Biochemist: The target is the 10 kDa chaperonin from Planctomycetota: MGTSSSNKSQIEVVEPIGSRVLIRKDEDKKITKVGIHLPDKIEIPTITGRIVSISAQVDRDEDYPIRQYDRVLFNPKHGVPVDFEGDNRLFVIPVEDVVAVFRRES

The starting minibinder is: GKFEVYFLLTDKYDEKFALEVFIQTLKEMIEEAAAKITLYGDEYLKKILSDEKLKKEYPEEYKELEKAYKEIQEINNQ

In silico complex, binder last:
Amino acid sequence: MGTSSSNKSQIEVVEPIGSRVLIRKDEDKKITKVGIHLPDKIEIPTITGRIVSISAQVDRDEDYPIRQYDRVLFNPKHGVPVDFEGDNRLFVIPVEDVVAVFRRES
Amino acid sequence: GKFEVYFLLTDKYDEKFALEVFIQTLKEMIEEAAAKITLYGDEYLKKILSDEKLKKEYPEEYKELEKAYKEIQEINNQ
């Protein structure tokens, strides 16, 4: 009874493991209107996005200031892009590469 | 509304990356229509802002960071 099409479906469900989070990056609206590289201003762009899911390991740390759906700034350099149902804005990111969290106080 | 920013960046990252993170973070908050912006974990930001070596190495980025930080203070002083 090994794997079936459902094993392929399990692969399509993206759950981060270890000290990692799944982030959906925001669209690039400000940077390059025409694809021209800006000289000198931005060498390693940090990217804004939202936390989609948090690994069980990260979630166990209740004092950690990251929650599902938080708006974050992250370093994509060590991120693993993932394809899920044609969505190319998903990245698995080491939690230490989430460098800022933005929250609205209500 | 009121916004909170939690800086999670540590000194494990090189200083140029830190400059860029702080610039981008503050600029993102300035673009919100916030009445107040509270910064948590900003001790490294403050150390960067007083680092004369970085000011000389990355003068354009440093100036941009100083401008953004001043804007945050102005928002908070209203």
């Amino acid at each position: 009874m090994g794997t079936s099409s459902s094993n392929k479906s399990q692969i399509e469900v993206v759950e981060p493991i270890g000290s990692r989070v799944l982030i959906r990056k925001d669209e690039d609206k400000k940077i390059t209107k025409v694809g021209i590289h800006l000289p000198d201003k931005i060498e390693i762009p940090t990217i804004t996005g939202r936390i989609v899911s948090i690994s069980a390991q990260v979630d166990r740390d209740e004092d950690y200031p990251i929650r599902q759906y938080d708006r974050v700034l992250f370093n994509p350099k060590h991120g693993v892009p993932v394809d899920f149902e044609g969505d190319n804005r998903l990245f698995v990111i080491p939690v230490e590469d989430v460098v800022a969290v933005f929250r609205r106080e209500s | 509304g009121k916004f909170e920013v939690y800086f999670l960046l540590t000194d494990k990252y090189d200083e140029k990356f830190a400059l860029e993170v702080f610039i981008q973070t503050l600029k993102e908050m300035i673009e919100e229509a916030a009445a107040k912006i509270t910064l948590y974990g900003d001790e490294y930001l403050k150390k960067i802002l007083s680092d004369e070596k970085l000011k000389k190495e990355y003068p354009e980025e440093y100036k941009e960071l100083e401008k953004a930080y001043k804007e945050i203070q102005e928002i908070n002083n209203q």

Structural biologist: All the structures and binding effects we discuss are predictions, not measurements.

Biochemist: What happens with the binder swaps V5->F and V21->E?

Structural biologist: This candidate is a far poorer predicted binder, with no reliable placement on the target. Originally, V5 in the binder's strand rests on target F102, and V21 in its first helix meets target V99. Extra bulk or a buried charge could disrupt these hydrophobic contacts, but neither swap is isolated. The starting design remains the reference for comparison.

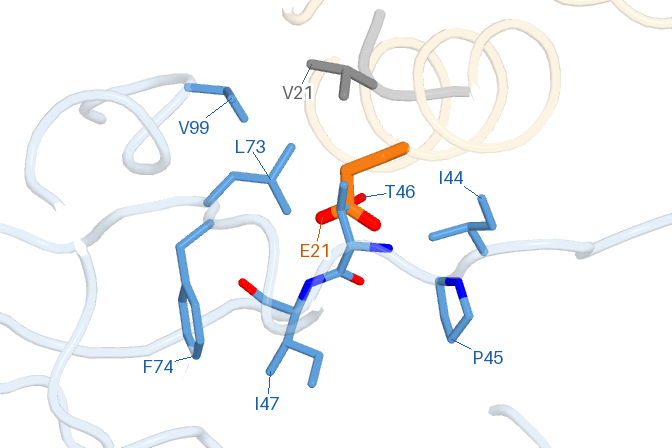
V21->E laid onto the earlier pose, with the old side chain gray, the new one orange, and target residues including L73 and V99 blue. Here and below, any dashes link polar atoms that lie close in one sampled model; some don't hold up in repeat predictions, and the text doesn't count them.

Biochemist: What about M29->T, in the first helix?

Structural biologist: It is predicted to bind more tightly and becomes the reference. Methionine lies against target F102, whereas threonine only grazes it. Meanwhile, binder F3 gains contact with F102, and binder Y6 packs against target V101 and hydrogen-bonds to R103, although binder F17 leaves target T46. The shorter side chain may let the strand settle better.

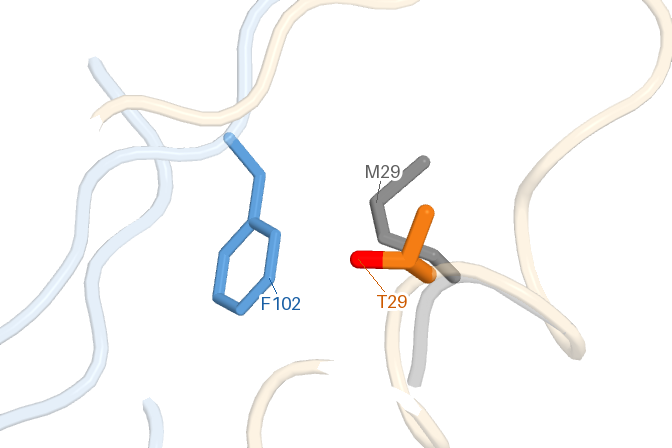
M29->T beside target F102.

Biochemist: And K27->M, in the same helix?

Structural biologist: The modelled interaction gets much weaker, and no convincing complex emerges. Binder K27 has no consistent target partner in the reference, so the contacts don't explain the cost of replacing its charged side chain.

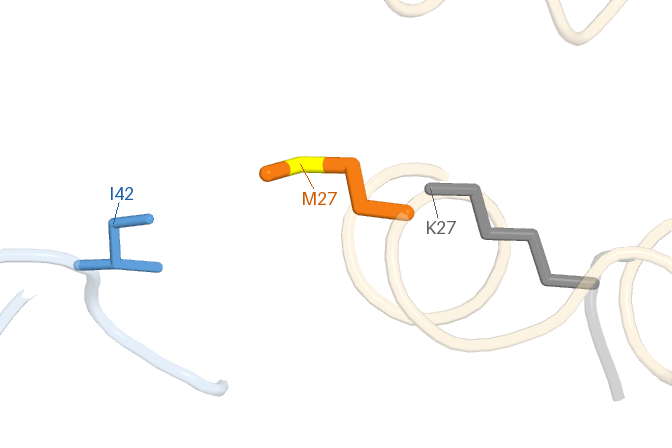
K27->M overlaid on the earlier pose, near target I42.

Biochemist: How do E4->D and V21->I fare together?

Structural biologist: They are expected to reduce affinity sharply, leaving the binding arrangement uncertain. In the reference, binder E4 pairs its backbone with target R103 and lies near the like-charged E105, while binder V21 touches target V99. Aspartate keeps the negative charge, and isoleucine may crowd a snug site. Either could be responsible.

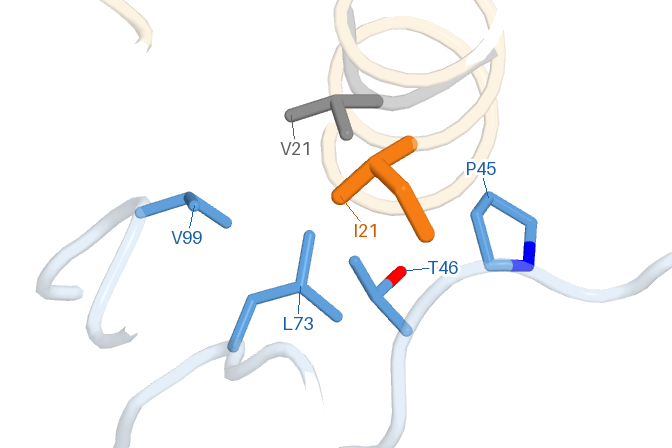
V21->I on the earlier pose, with target P45, T46, L73 and V99.

Biochemist: What does F17->Y do?

Structural biologist: It makes a much poorer predicted binder, without a dependable pose. Binder F17, in the first helix, sits against target P45 and N75. Tyrosine adds only a hydroxyl, which suggests the site lacks either room or a hydrogen-bond partner for it.

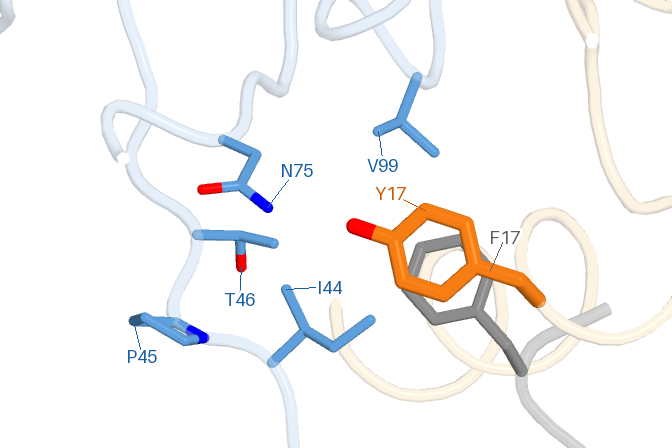
F17->Y among target residues including P45, N75 and V99.

Biochemist: How about T29->V?

Structural biologist: This candidate is predicted to bind far more weakly. Valine makes fuller contact with target F102, and binder E20 reaches target I42, but binder Y6 loses its packing against target V101 and its hydrogen bond to R103. Valine and threonine are similar in size, so shortness alone cannot explain threonine's advantage. Its hydroxyl or its lighter touch on F102 may matter.

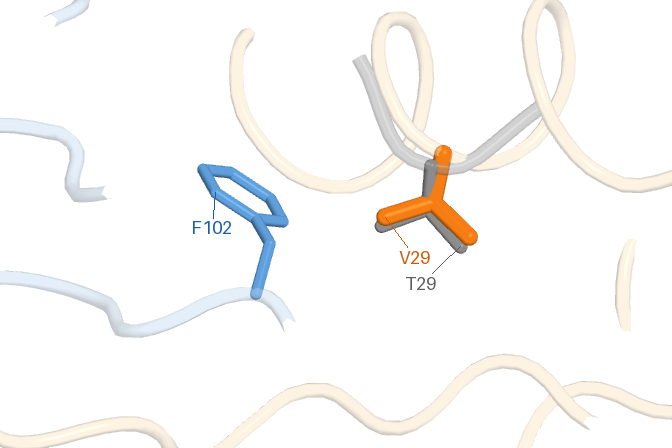
T29->V next to target F102.

Biochemist: And T29->Y at that position?

Structural biologist: The modelled interaction again gets far weaker, this time with no well-defined complex. Tyrosine has a hydroxyl too, but its large ring may not fit where threonine just brushes target F102. The reference keeps T29.

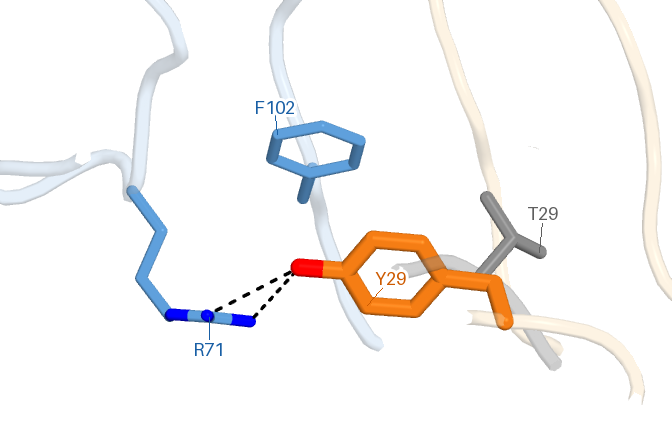
T29->Y with target R71 and F102.

Biochemist: What comes of K2->R with L8->M?

Structural biologist: The pair is expected to reduce affinity greatly, and the binder cannot be placed with confidence. In the reference, its strand residue K2 makes a backbone hydrogen bond to target E105. Its loop residue L8 nestles among target P65, I66, V98 and V99, also bonding to V99's backbone. Flexible methionine may fill that hydrophobic patch less well than branched leucine, though the arginine could contribute.

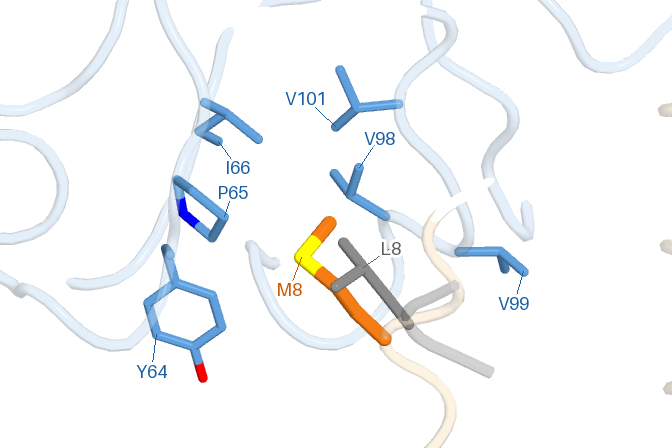
L8->M amid target residues including P65, I66, V98 and V99.

Biochemist: And Y6->E with L9->I?

Structural biologist: That is a far poorer predicted binder, lacking a trustworthy pose. Binder Y6 lies across target P65, V101 and R103, hydrogen-bonding to the latter two, while binder L9, in the loop, packs and pairs backbones with target V99. Glutamate removes the aromatic surface, and isoleucine branches closer to the backbone. Either might disturb the pairing.

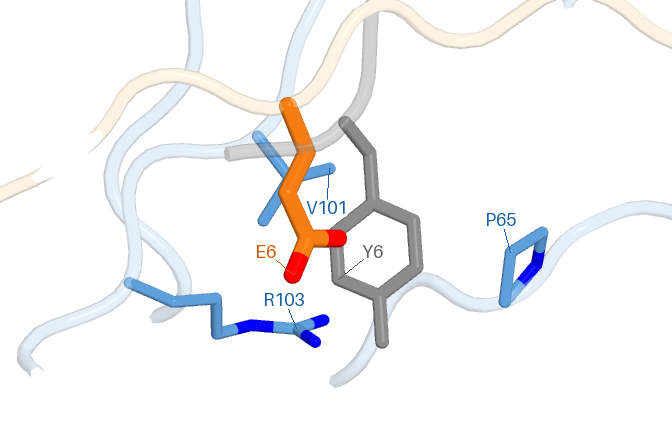
Y6->E facing target P65, V101 and R103.

Biochemist: What does Q24->E do in the first helix?

Structural biologist: The candidate is predicted to bind much more weakly, and its placement is unresolved. Binder Q24 hydrogen-bonds to both the backbone and side chain of target T46 and touches L73. Glutamate has a similar shape, but it is charged and cannot donate a hydrogen bond, which probably suits this site poorly.

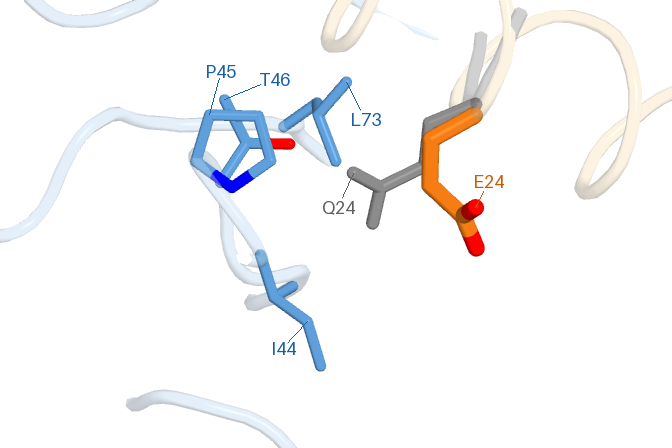
Q24->E superimposed on the earlier pose, by target I44, P45, T46 and L73.

Biochemist: What about Q24->N?

Structural biologist: It too is a much poorer predicted binder, with no clear docking arrangement. Asparagine keeps the amide but is one carbon shorter, so it may fail to reach target T46 and L73.

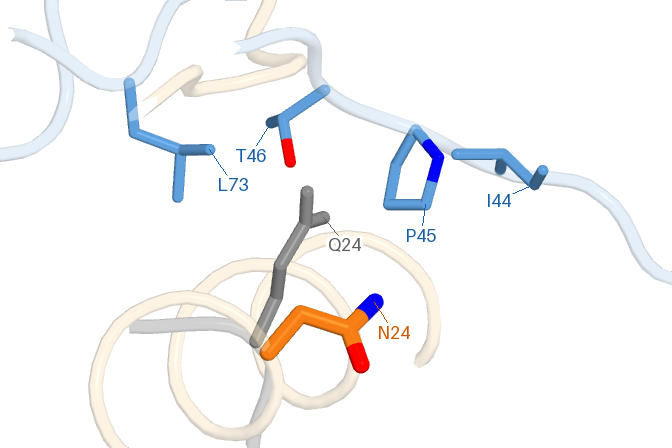
Q24->N on the earlier pose, near target I44, P45, T46 and L73.

Biochemist: How do E20->D and E31->N fare, both in that helix?

Structural biologist: Predicted binding is essentially unchanged, so neither is kept. Binder position 20 trades target P45 for contact with I42 and a hydrogen bond to the E43 backbone. Position 31 goes from skimming target K29 to resting on I36. Binder F3, I23 and E60 also gain contacts, with target R103, I42 and K41 respectively. Added contacts evidently need not improve predicted affinity.

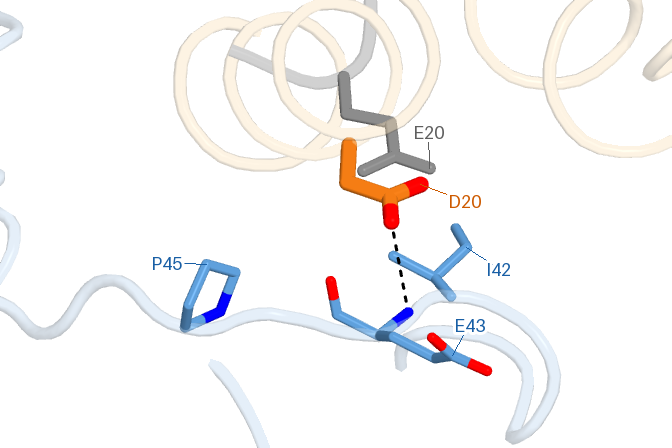
E20->D with target I42, E43 and P45.

Biochemist: What happens with F3->L and Q24->H?

Structural biologist: The modelled interaction gets stronger, and both swaps join T29 in the reference. In the strand, leucine retains contact with target F102 but gives up R104. Histidine preserves the hydrogen bonds to target T46 and the packing against L73, and adds I44. Binder I23 and K27 now meet target L38, and binder E32 leans on target R104, though binder Y6 loses its hydrogen bond to target R103. Histidine's ring plausibly combines hydrogen bonding with broader packing, but its effect cannot be separated from leucine's.

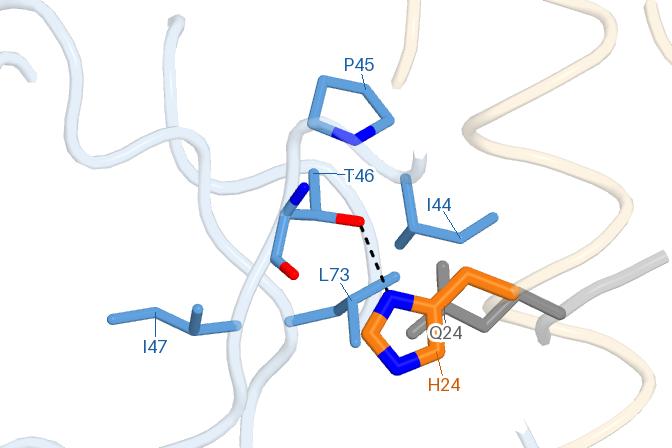
Q24->H among target residues including I44, T46 and L73.

Biochemist: On that background, what about G1->D with K27->M?

Structural biologist: They are expected to reduce affinity steeply, and no credible pose remains. Binder G1, at the chain's tip, has no lasting target contact, while K27 lies against target L38. Since K27->M alone is also strongly unfavorable on the earlier reference, it is the likelier cause, though G1->D may add to it.

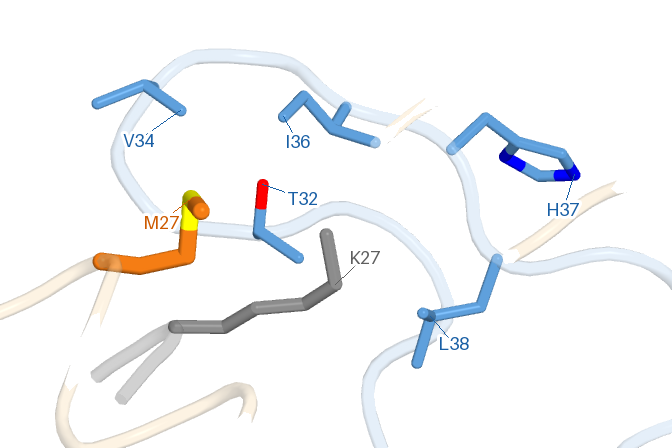
K27->M near target residues including V34, I36 and L38.

Biochemist: And A34->I, in the loop after the first helix?

Structural biologist: This candidate is predicted to bind far more weakly, with its position on the target in doubt. Binder A34 makes no persistent target contact, so the contacts offer no explanation. A bulky, branched residue might strain the loop.

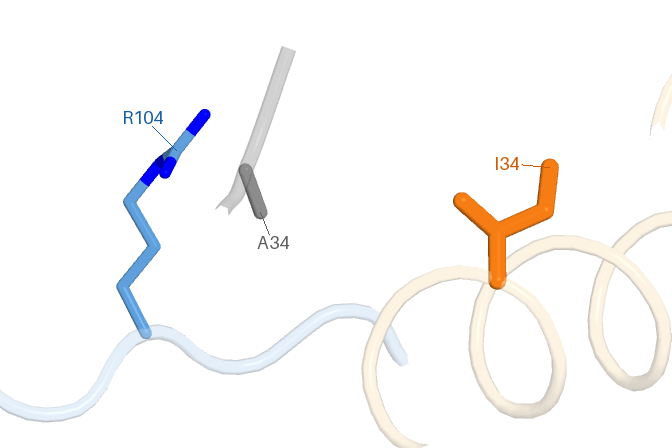
A34->I laid onto the earlier pose, near target R104.

Biochemist: What do A68->L and E71->I do in the fourth helix?

Structural biologist: They give a far poorer predicted binder and are not kept. Neither position steadily touches the target before or after, yet the binder shifts. Its K2, L3 and Y6 lose their packing against target E105, F102 and P65, respectively. The more hydrophobic side chains may act indirectly, by altering how the binder's helices fit together.

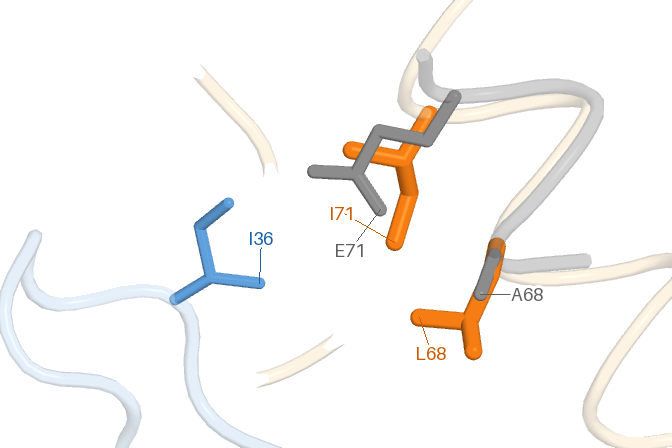
A68->L and E71->I with target I36, the old binder laid onto the new pose.

Biochemist: Which design comes out best overall?

Structural biologist: The one carrying F3->L, Q24->H and M29->T, a far better predicted binder than the start, with a confidently modelled interface: GKLEVYFLLTDKYDEKFALEVFIHTLKETIEEAAAKITLYGDEYLKKILSDEKLKKEYPEEYKELEKAYKEIQEINNQ

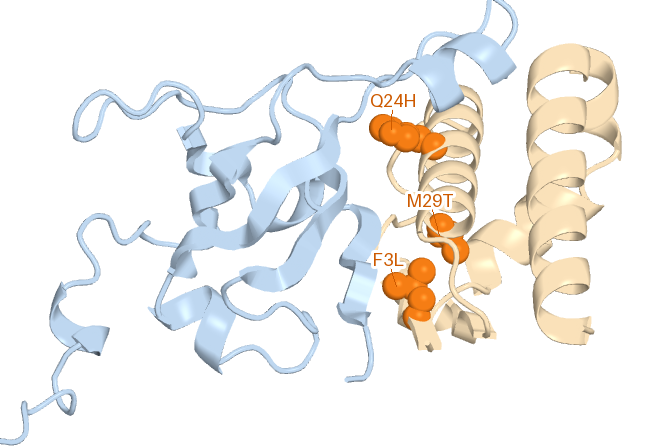
The whole final complex, with the target pale blue, the binder pale orange, and side chains that differ from the start as orange spheres.

Biochemist: So what does this target want from a binder?

Structural biologist: The predictions favor a strand and loop that pair with the target's backbone, through binder K2, E4, Y6 and L8 against target E105, R103, V101 and V99. Hydrophobic side chains support that pairing: binder L3 and V5 on target F102, an aromatic ring at position 6, and leucines at 8 and 9 around target V99.

Along the first helix, they favor phenylalanine at 17, compact valine at 21, and a hydrogen-bonding residue at 24 that reaches target T46, such as histidine or glutamine. Threonine is the best of the residues tried at 29, and lysine is worth keeping at 27. Acidic binder E28 and E32 form salt bridges with target R71, and E32 also with R104, though no swap tests them.

The predictions argue against tyrosine at 17, glutamate or asparagine at 24, methionine at 27, and valine or tyrosine at 29. They also discourage added hydrophobic bulk at 34, or at 68 and 71 together, even though those positions have no regular contact with the target.